# Design review: a minibinder for the LexA repressor DNA-binding domain-containing protein

Target sequence: MNKRQKQIYDYIKKFIADNHYSPSIREITDGVGLKSSSTVHGHLDRMREKGYITFIDTCSRTLQIIE

Starting binder: SRAEKLDRKLRILYLNHRNRLKYARELLREGAPPRKIIKFARRVIQIAEDNLREVEKAMRRTKDKKAFRKLKKMERKLKKLLRKLKKVIRKAKQ

This is the structural model for those sequences.
């Protein structure tokens, strides 16, 4: 994972621990200080390919951390 | 396979919701403020209703009988989950 992906990973982990449901892509985008949700989505796709996270593209709020 | 990928995705979806219901019930058991329980349960209901619509959309679009059966099973599980979350809200209001 690169530095930005680590930041996203940590944000998702904390969000789920605090809220007990997954963040939206917009919430992640805002939370890590990026402007573009498509940039975040690109990172999430790569992280899923590498096995760090899971989510379903067509189902809202399905992000989970793989530890 | 395509069916295995769908099954895995649906399993993850269901596990997410099962954990959310577990937390909602934990809040009841611990005597959390009713406002907190209701706010959380309503949020999860909204998410589950979104997911139900997404599952129903997928059911209308699939031609694969095996995929349809898995989606139908998930639809039933989400409807059952919704009933359980509404029960949590009723208990919190008592």
């Amino acid at each position: 994972m690169n530095k930005r992906q680590k930041q996203i990973y940590d944000y998702i982990k904390k969000f789920i621990a605090d809220n007990h449901y997954s963040p939206s892509i917009r919430e992640i985008t805002d939370g890590v200080g990026l402007k573009s949700s498509s940039t975040v989505h690109g990172h999430l796709d790569r992280m899923r390919e590498k096995g760090y996270i899971t989510f379903i593209d067509t189902c809202s709020r399905t992000l989970q951390i793989i530890e | 396979s395509r069916a295995e990928k769908l099954d895995r995705k649906l399993r993850i979806l269901y596990l997410n919701h099962r954990n959310r219901l577990k937390y909602a019930r934990e809040l009841l058991r611990e005597g959390a403020p009713p406002r907190k329980i209701i706010k959380f349960a309503r949020r999860v209901i909204q998410i589950a209703e979104d997911n139900l619509r997404e599952v129903e959309k997928a059911m209308r679009r699939t031609k694969d009988k095996k995929a349809f059966r898995k989606l139908k099973k998930m639809e039933r599980k989400l409807k059952k989950l919704l009933r359980k979350l509404k029960k949590v809200i009723r208990k919190a209001k008592q």

All structures and changes in binding described here are computed, and none is confirmed by measurement.

## 1. Leu13Ser and Tyr23Leu

Variant Leu13Ser/Tyr23Leu is predicted to be strongly affinity-lowering relative to the starting binder, which is the template until a variant betters it. Binder Leu13 grazes target Ile56, Cys59 and Thr62, while Tyr23, also on helix 1, rests against target His20. The variant has no reliable bound model, so lost hydrophobic and aromatic packing is only a possible cause.

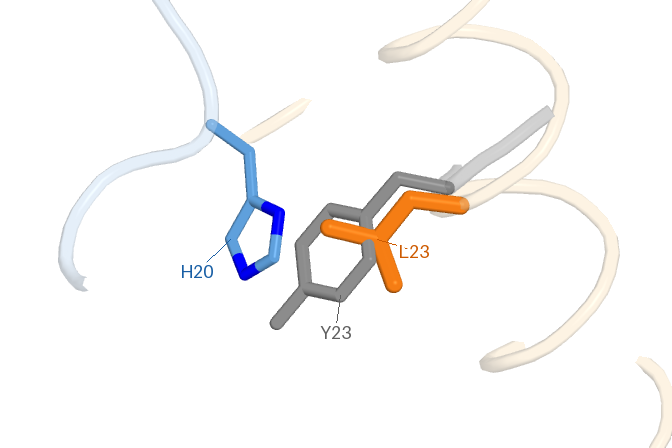
Tyr23Leu near target His20, overlaid on the template's pose, with the old side chain gray, the new one orange and target residues blue. Each close-up shows one of several predicted models, with close polar atoms joined by dashes; a bond that most other predictions lack is treated as absent in the text.

## 2. Phe40Met and Asn51Tyr

Model output for Phe40Met/Asn51Tyr: severely impaired binding to the target. On the template's helix 2, Phe40 lies against target His20, and Asn51 hydrogen-bonds to the backbone of target Ser60. Methionine lacks a flat ring and tyrosine may be too bulky, but without a trustworthy pose neither can be blamed.

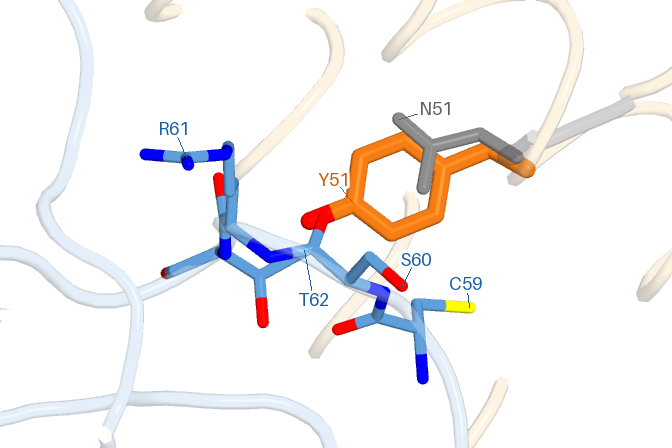
Asn51Tyr, overlaid on the template's pose, with target Cys59 through Thr62.

## 3. Arg20Pro and Arg43Pro

Predicted affinity for the Arg20Pro/Arg43Pro variant goes down sharply. Both binder arginines touch target Tyr21, and Arg20 hydrogen-bonds to the backbone of target Arg61. The variant cannot be placed reliably. Proline lacks the backbone amide hydrogen that a helix uses, so helices 1 and 2 may both be distorted.

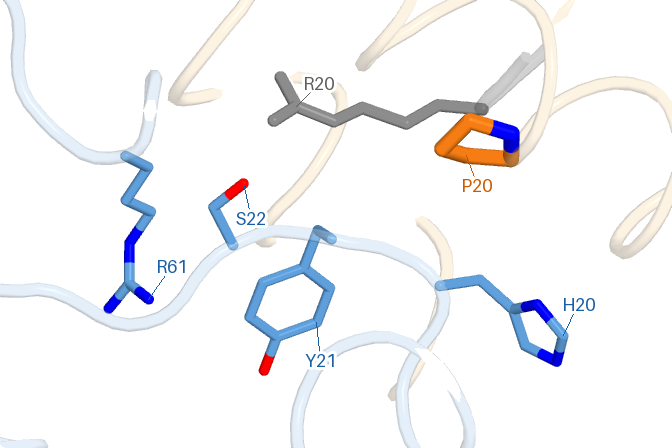
Arg20Pro with target His20, Tyr21, Ser22 and Arg61.

## 4. Arg20Ile and Arg43Asn

Summary for Arg20Ile/Arg43Asn: a large predicted setback. The same positions change without proline, yet again no dependable pose emerges. Removing binder Arg43 should ease repulsion from target Arg61, but isoleucine's side chain cannot replace the hydrogen bond from binder Arg20, and asparagine favors helices less. Either cost might outweigh the relief.

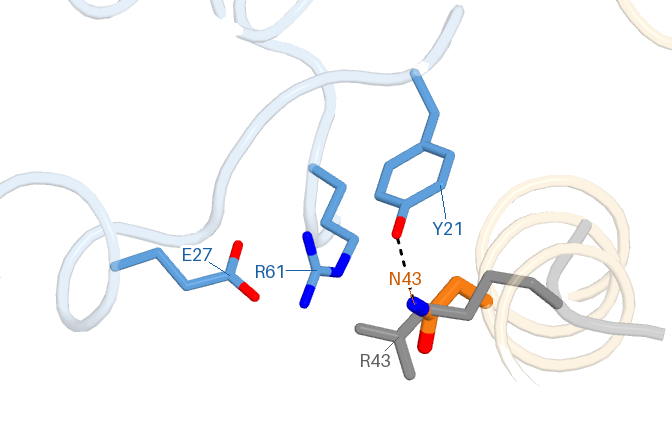
Arg43Asn with target Tyr21, Glu27 and Arg61.

## 5. Lys9Asp and Ile12Leu

Variant Lys9Asp/Ile12Leu is predicted to be strongly affinity-enhancing and becomes the template. On helix 1, Ile12 reaches only target Thr54, whereas Leu12 also meets target Phe55, Ile56 and Gln64. Leucine branches farther from the backbone, which plausibly lets it cover this loop better. Asp9 keeps the contact with target Ile56 while reversing the charge, and may contribute too. The gain comes although binder Glu54 loses its hydrogen bonds to target Ser60.

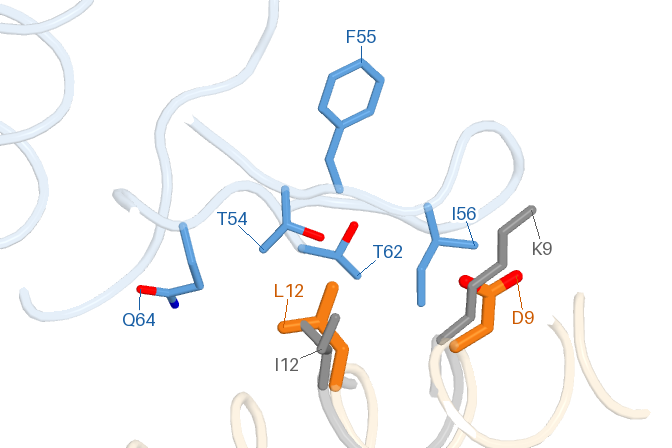
Ile12Leu and Lys9Asp with target Thr54, Phe55, Ile56, Thr62 and Gln64.

## 6. Phe40Tyr and Arg43Thr

Model output for Phe40Tyr/Arg43Thr: improved binding, and both mutations join the template. Tyr40 keeps the ring against target His20 and Tyr21 and adds a hydrogen bond to the His20 backbone. Thr43 gives up arginine's hydrogen bond to target Tyr21 but still touches it, without placing a positive charge beside target Arg61. The new hydrogen bond, reduced repulsion or both may account for the gain.

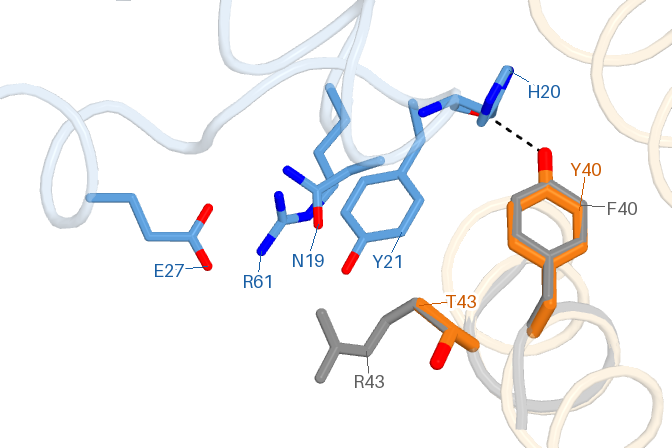
Phe40Tyr and Arg43Thr with target Asn19, His20, Tyr21, Glu27 and Arg61.

## 7. Asp9Ala and Glu54Arg

Predicted affinity for the Asp9Ala/Glu54Arg variant goes down. Ala9 still meets target Ile56. Arg54 settles against target Thr58 and Cys59, which glutamate only brushes, and hydrogen-bonds to the Thr58 backbone. However, binder Leu12, Ile47 and Asn51 each lose some packing, so new contacts at the edge may come at the center's expense.

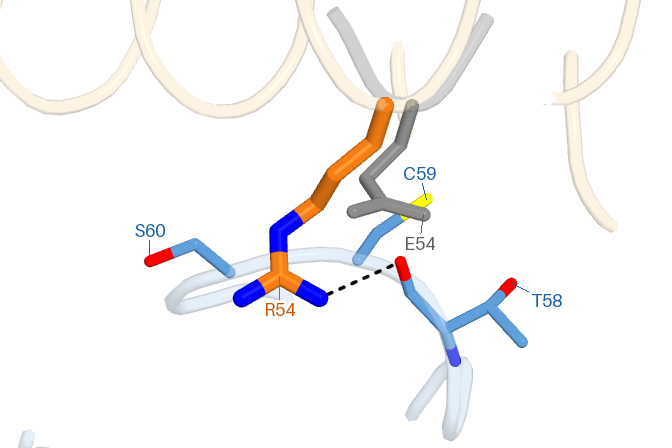
Glu54Arg with target Thr58, Cys59 and Ser60.

## 8. Arg20Gln and Tyr40Trp

Summary for Arg20Gln/Tyr40Trp: a predicted setback. The shorter Gln20 scarcely reaches target Tyr21 and loses the hydrogen bond to target Arg61. Trp40 preserves the ring packing, but its hydrogen bond moves from the backbone of target His20 to that of Asn19. Either shift could loosen the fit.

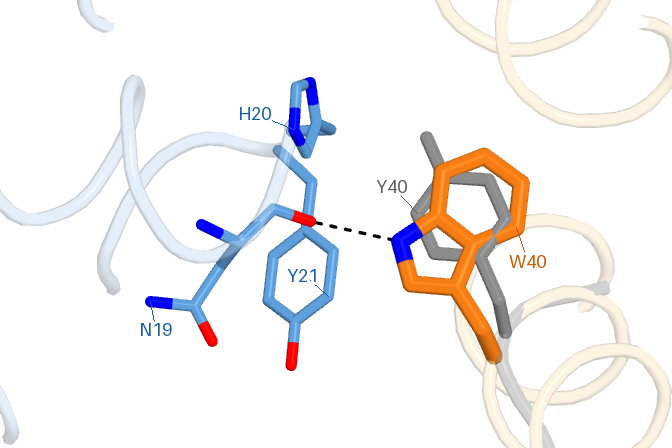
Tyr40Trp with target Asn19, His20 and Tyr21.

## 9. Asp9Lys and Asp50Asn

Variant Asp9Lys/Asp50Asn is modelled as strongly affinity-lowering. Local contacts do not explain this: binder position 9 still touches target Ile56, and position 50 still skims target Ser60. Elsewhere, binder Glu54 regains its hydrogen bonds to that serine while Tyr40, Ile47 and Asn51 lose some packing. Both mutations make the binder more positive, which may alter how it sits.

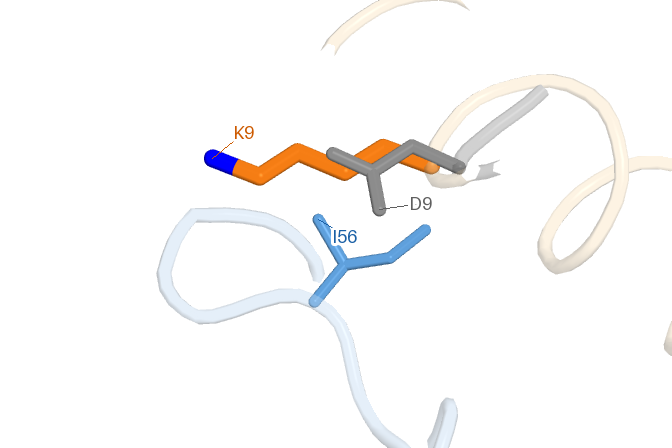
Asp9Lys with target Ile56.

## 10. Leu13Pro and Ile47Leu

Model output for Leu13Pro/Ile47Leu: greatly impaired binding. In the template, Leu13 contacts target Cys59, and Ile47 nestles among target Tyr21, Ser60 and Arg61. The variant yields no credible complex. A proline within helix 1 is the likelier culprit, though the changed branching at position 47 is not tested alone.

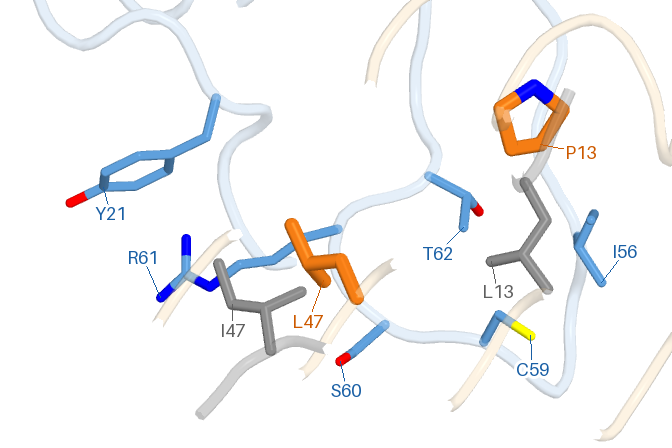
Ile47Leu and Leu13Pro with target Tyr21, Ile56 and Cys59 through Thr62.

## 11. Leu13Arg and Asn51Thr

Predicted affinity for the Leu13Arg/Asn51Thr variant falls steeply. Arg13 trades target Cys59 for Ile56 and a hydrogen bond to the Thr62 backbone, while Thr51 loses steady contact altogether. Binder Leu12 parts from target Phe55 and Ile56, and binder Arg20 loses its bond to target Arg61. Accommodating the long, charged Arg13 may displace helix 1.

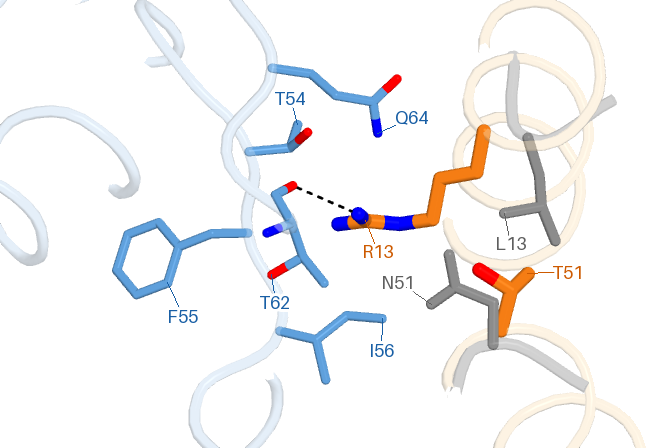
Leu13Arg and Asn51Thr, with the template overlaid on the new pose, near target Thr54 through Ile56, Thr62 and Gln64.

## 12. Arg20Gln and Asn51His

Summary for Arg20Gln/Asn51His: a roughly neutral change in predicted binding, so the template stays. Gln20 again largely withdraws from the target, while His51 retains the contact with target Cys59 and the hydrogen bond to the Ser60 backbone. Binder Val44 and Glu54 gain packing. Either glutamine costs little here, or histidine and the shifted contacts compensate for it.

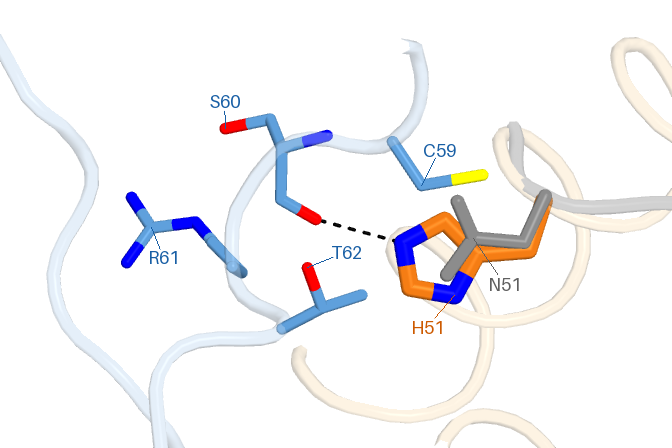
Asn51His with target Cys59, Ser60, Arg61 and Thr62.

## 13. Tyr23Ile and Asn51His

Variant Tyr23Ile/Asn51His is predicted to be affinity-lowering. His51 behaves as in variant 12, and Ile23 still touches target His20, but binder Tyr40 slips off target Tyr21. The comparison suggests that a flat aromatic ring at position 23 suits the target histidine better than a branched chain, although a cost from His51 is not excluded.

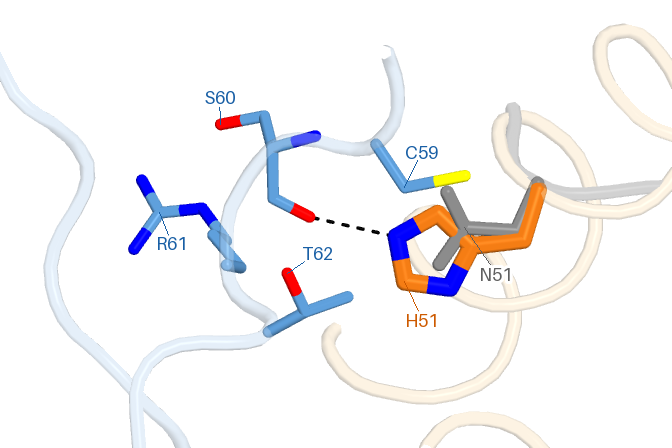
Asn51His beside target Cys59 through Thr62.

## 14. Asn16Val and Leu81Ile

Model output for Asn16Val/Leu81Ile: improved binding, making this variant the template. On helix 1, Val16 gives up asparagine's hydrogen bond to target Gln64 but stays against it. Binder Leu13 now also reaches target Ile56, and binder Arg20 adds a hydrogen bond to target Ser22. A compact nonpolar residue may seat the helix better. Position 81, on helix 3, has no lasting target contact before or after, but could act through the fold.

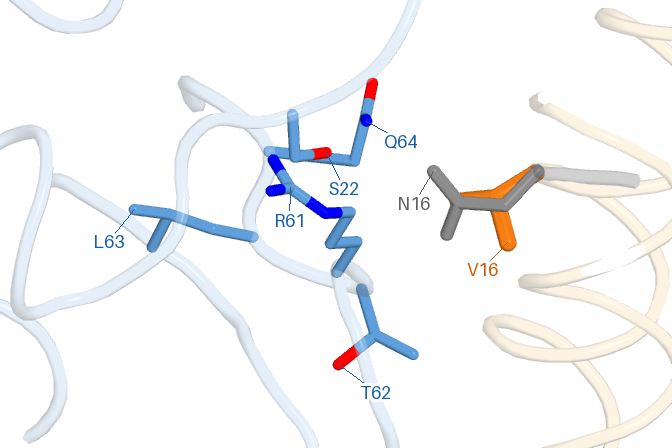
Asn16Val with target Ser22 and Arg61 through Gln64.

## 15. Arg20Tyr and Asn51Ser

Predicted affinity for the Arg20Tyr/Asn51Ser variant goes down. Tyr20 imitates arginine fairly well, lying against target Tyr21 and hydrogen-bonding to the backbones of Ser22 and Arg61. Ser51 loses both packing and hydrogen bonding with target Ser60. Serine's short reach is the more visible deficit, though either mutation may contribute.

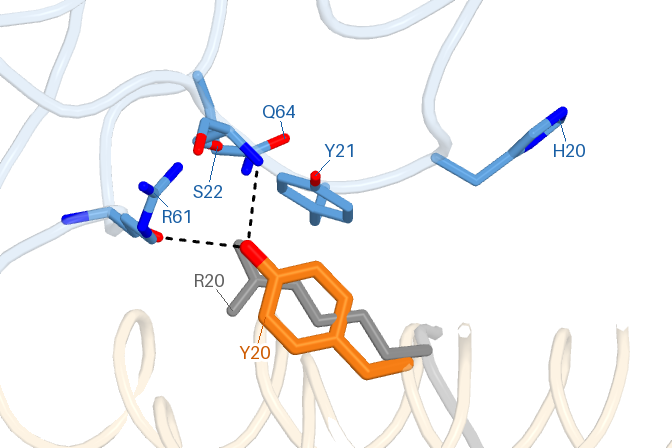
Arg20Tyr with target His20, Tyr21, Ser22, Arg61 and Gln64.

## 16. Leu12Arg and Arg20Lys

Summary for Leu12Arg/Arg20Lys: a predicted setback. Arg12 keeps only target Thr54 from leucine's broad footprint. Lys20 remains against target Tyr21 but no longer hydrogen-bonds to Ser22 or Arg61, presumably because its amine cannot bridge them as arginine's wider guanidinium group does.

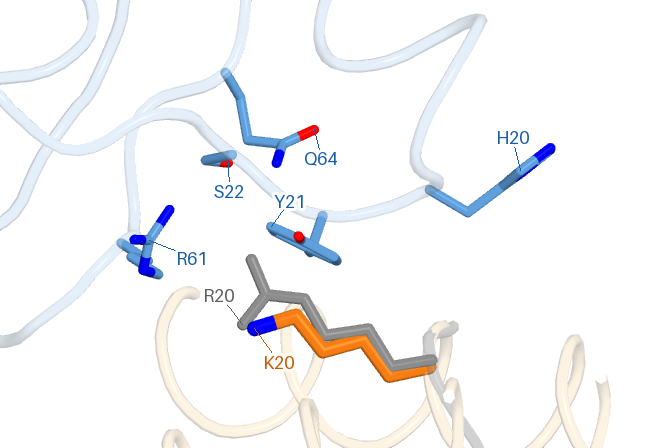
Arg20Lys with target His20, Tyr21, Ser22, Arg61 and Gln64.

## 17. Leu13Thr and Ile47Ala

Variant Leu13Thr/Ile47Ala is modelled as strongly affinity-lowering. Thr13 only grazes target Ile56 and Cys59, and Ala47 loses target Tyr21 and Ser60, keeping just Arg61. Shrinking these side chains probably leaves both helices underpacked against the target, despite new contacts from binder Val44 and Asp50.

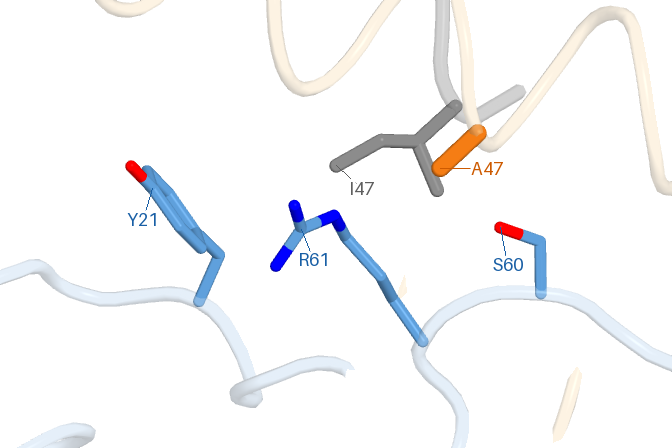
Ile47Ala with target Tyr21, Ser60 and Arg61.

## 18. Arg20Lys and Glu54Asp

Model output for Arg20Lys/Glu54Asp: impaired binding. Lys20 again forfeits the hydrogen bonds to target Ser22 and Arg61. Asp54 meets target Cys59, but binder Asn51 loses its packing on that loop. Together with variant 16, this suggests lysine is a poor substitute at position 20, though neither variant isolates it.

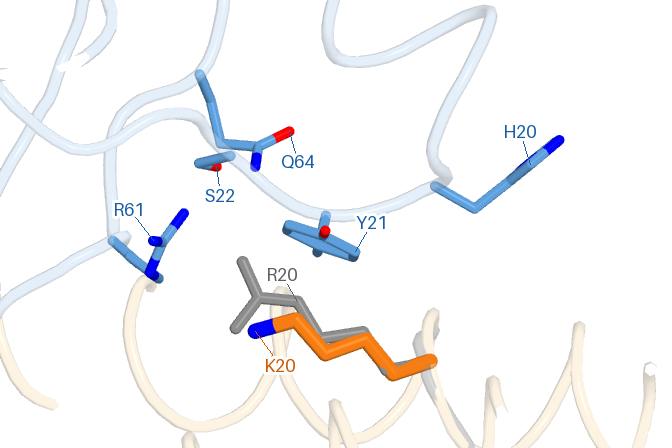
Arg20Lys beside target His20 through Ser22, Arg61 and Gln64.

## Resulting design

Variant 14 is the best overall, with predicted binding far better than the starting binder's. It carries Lys9Asp, Ile12Leu, Asn16Val, Phe40Tyr, Arg43Thr and Leu81Ile.

Final binder: SRAEKLDRDLRLLYLVHRNRLKYARELLREGAPPRKIIKYARTVIQIAEDNLREVEKAMRRTKDKKAFRKLKKMERKLKKILRKLKKVIRKAKQ

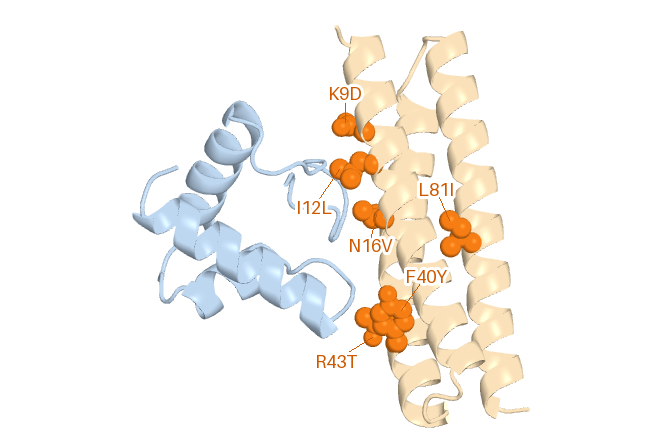
The final complex, with the target pale blue, the binder pale orange and side chains that differ from the start as orange spheres.

## What the predictions favor

Binder helices 1 and 2 carry the interface, mostly against target loops. Because the mutations come in pairs, individual preferences are inferences.

On helix 1, the predictions favor nonpolar Leu12, Leu13 and Val16 over target Thr54 through Ile56, Cys59 and Gln64, with an acidic residue at binder position 9. Binder Arg20 bridges target Ser22 and Arg61, although glutamine is tolerated alongside binder His51.

Around target His20 and Tyr21, they favor tyrosines at binder positions 23 and 40, combining ring packing with hydrogen bonds. Farther along helix 2, they favor small, uncharged Thr43, bulky hydrophobic Ile47, and a residue at 51, such as asparagine, that can hydrogen-bond to the backbone of target Ser60.

They disfavor prolines in these helices, polar residues at binder position 13, a small side chain at 47, lysine at 20, and positive charge at 9, 12 or 54. Extra hydrogen bonds tend to bring no predicted benefit when the central packing suffers.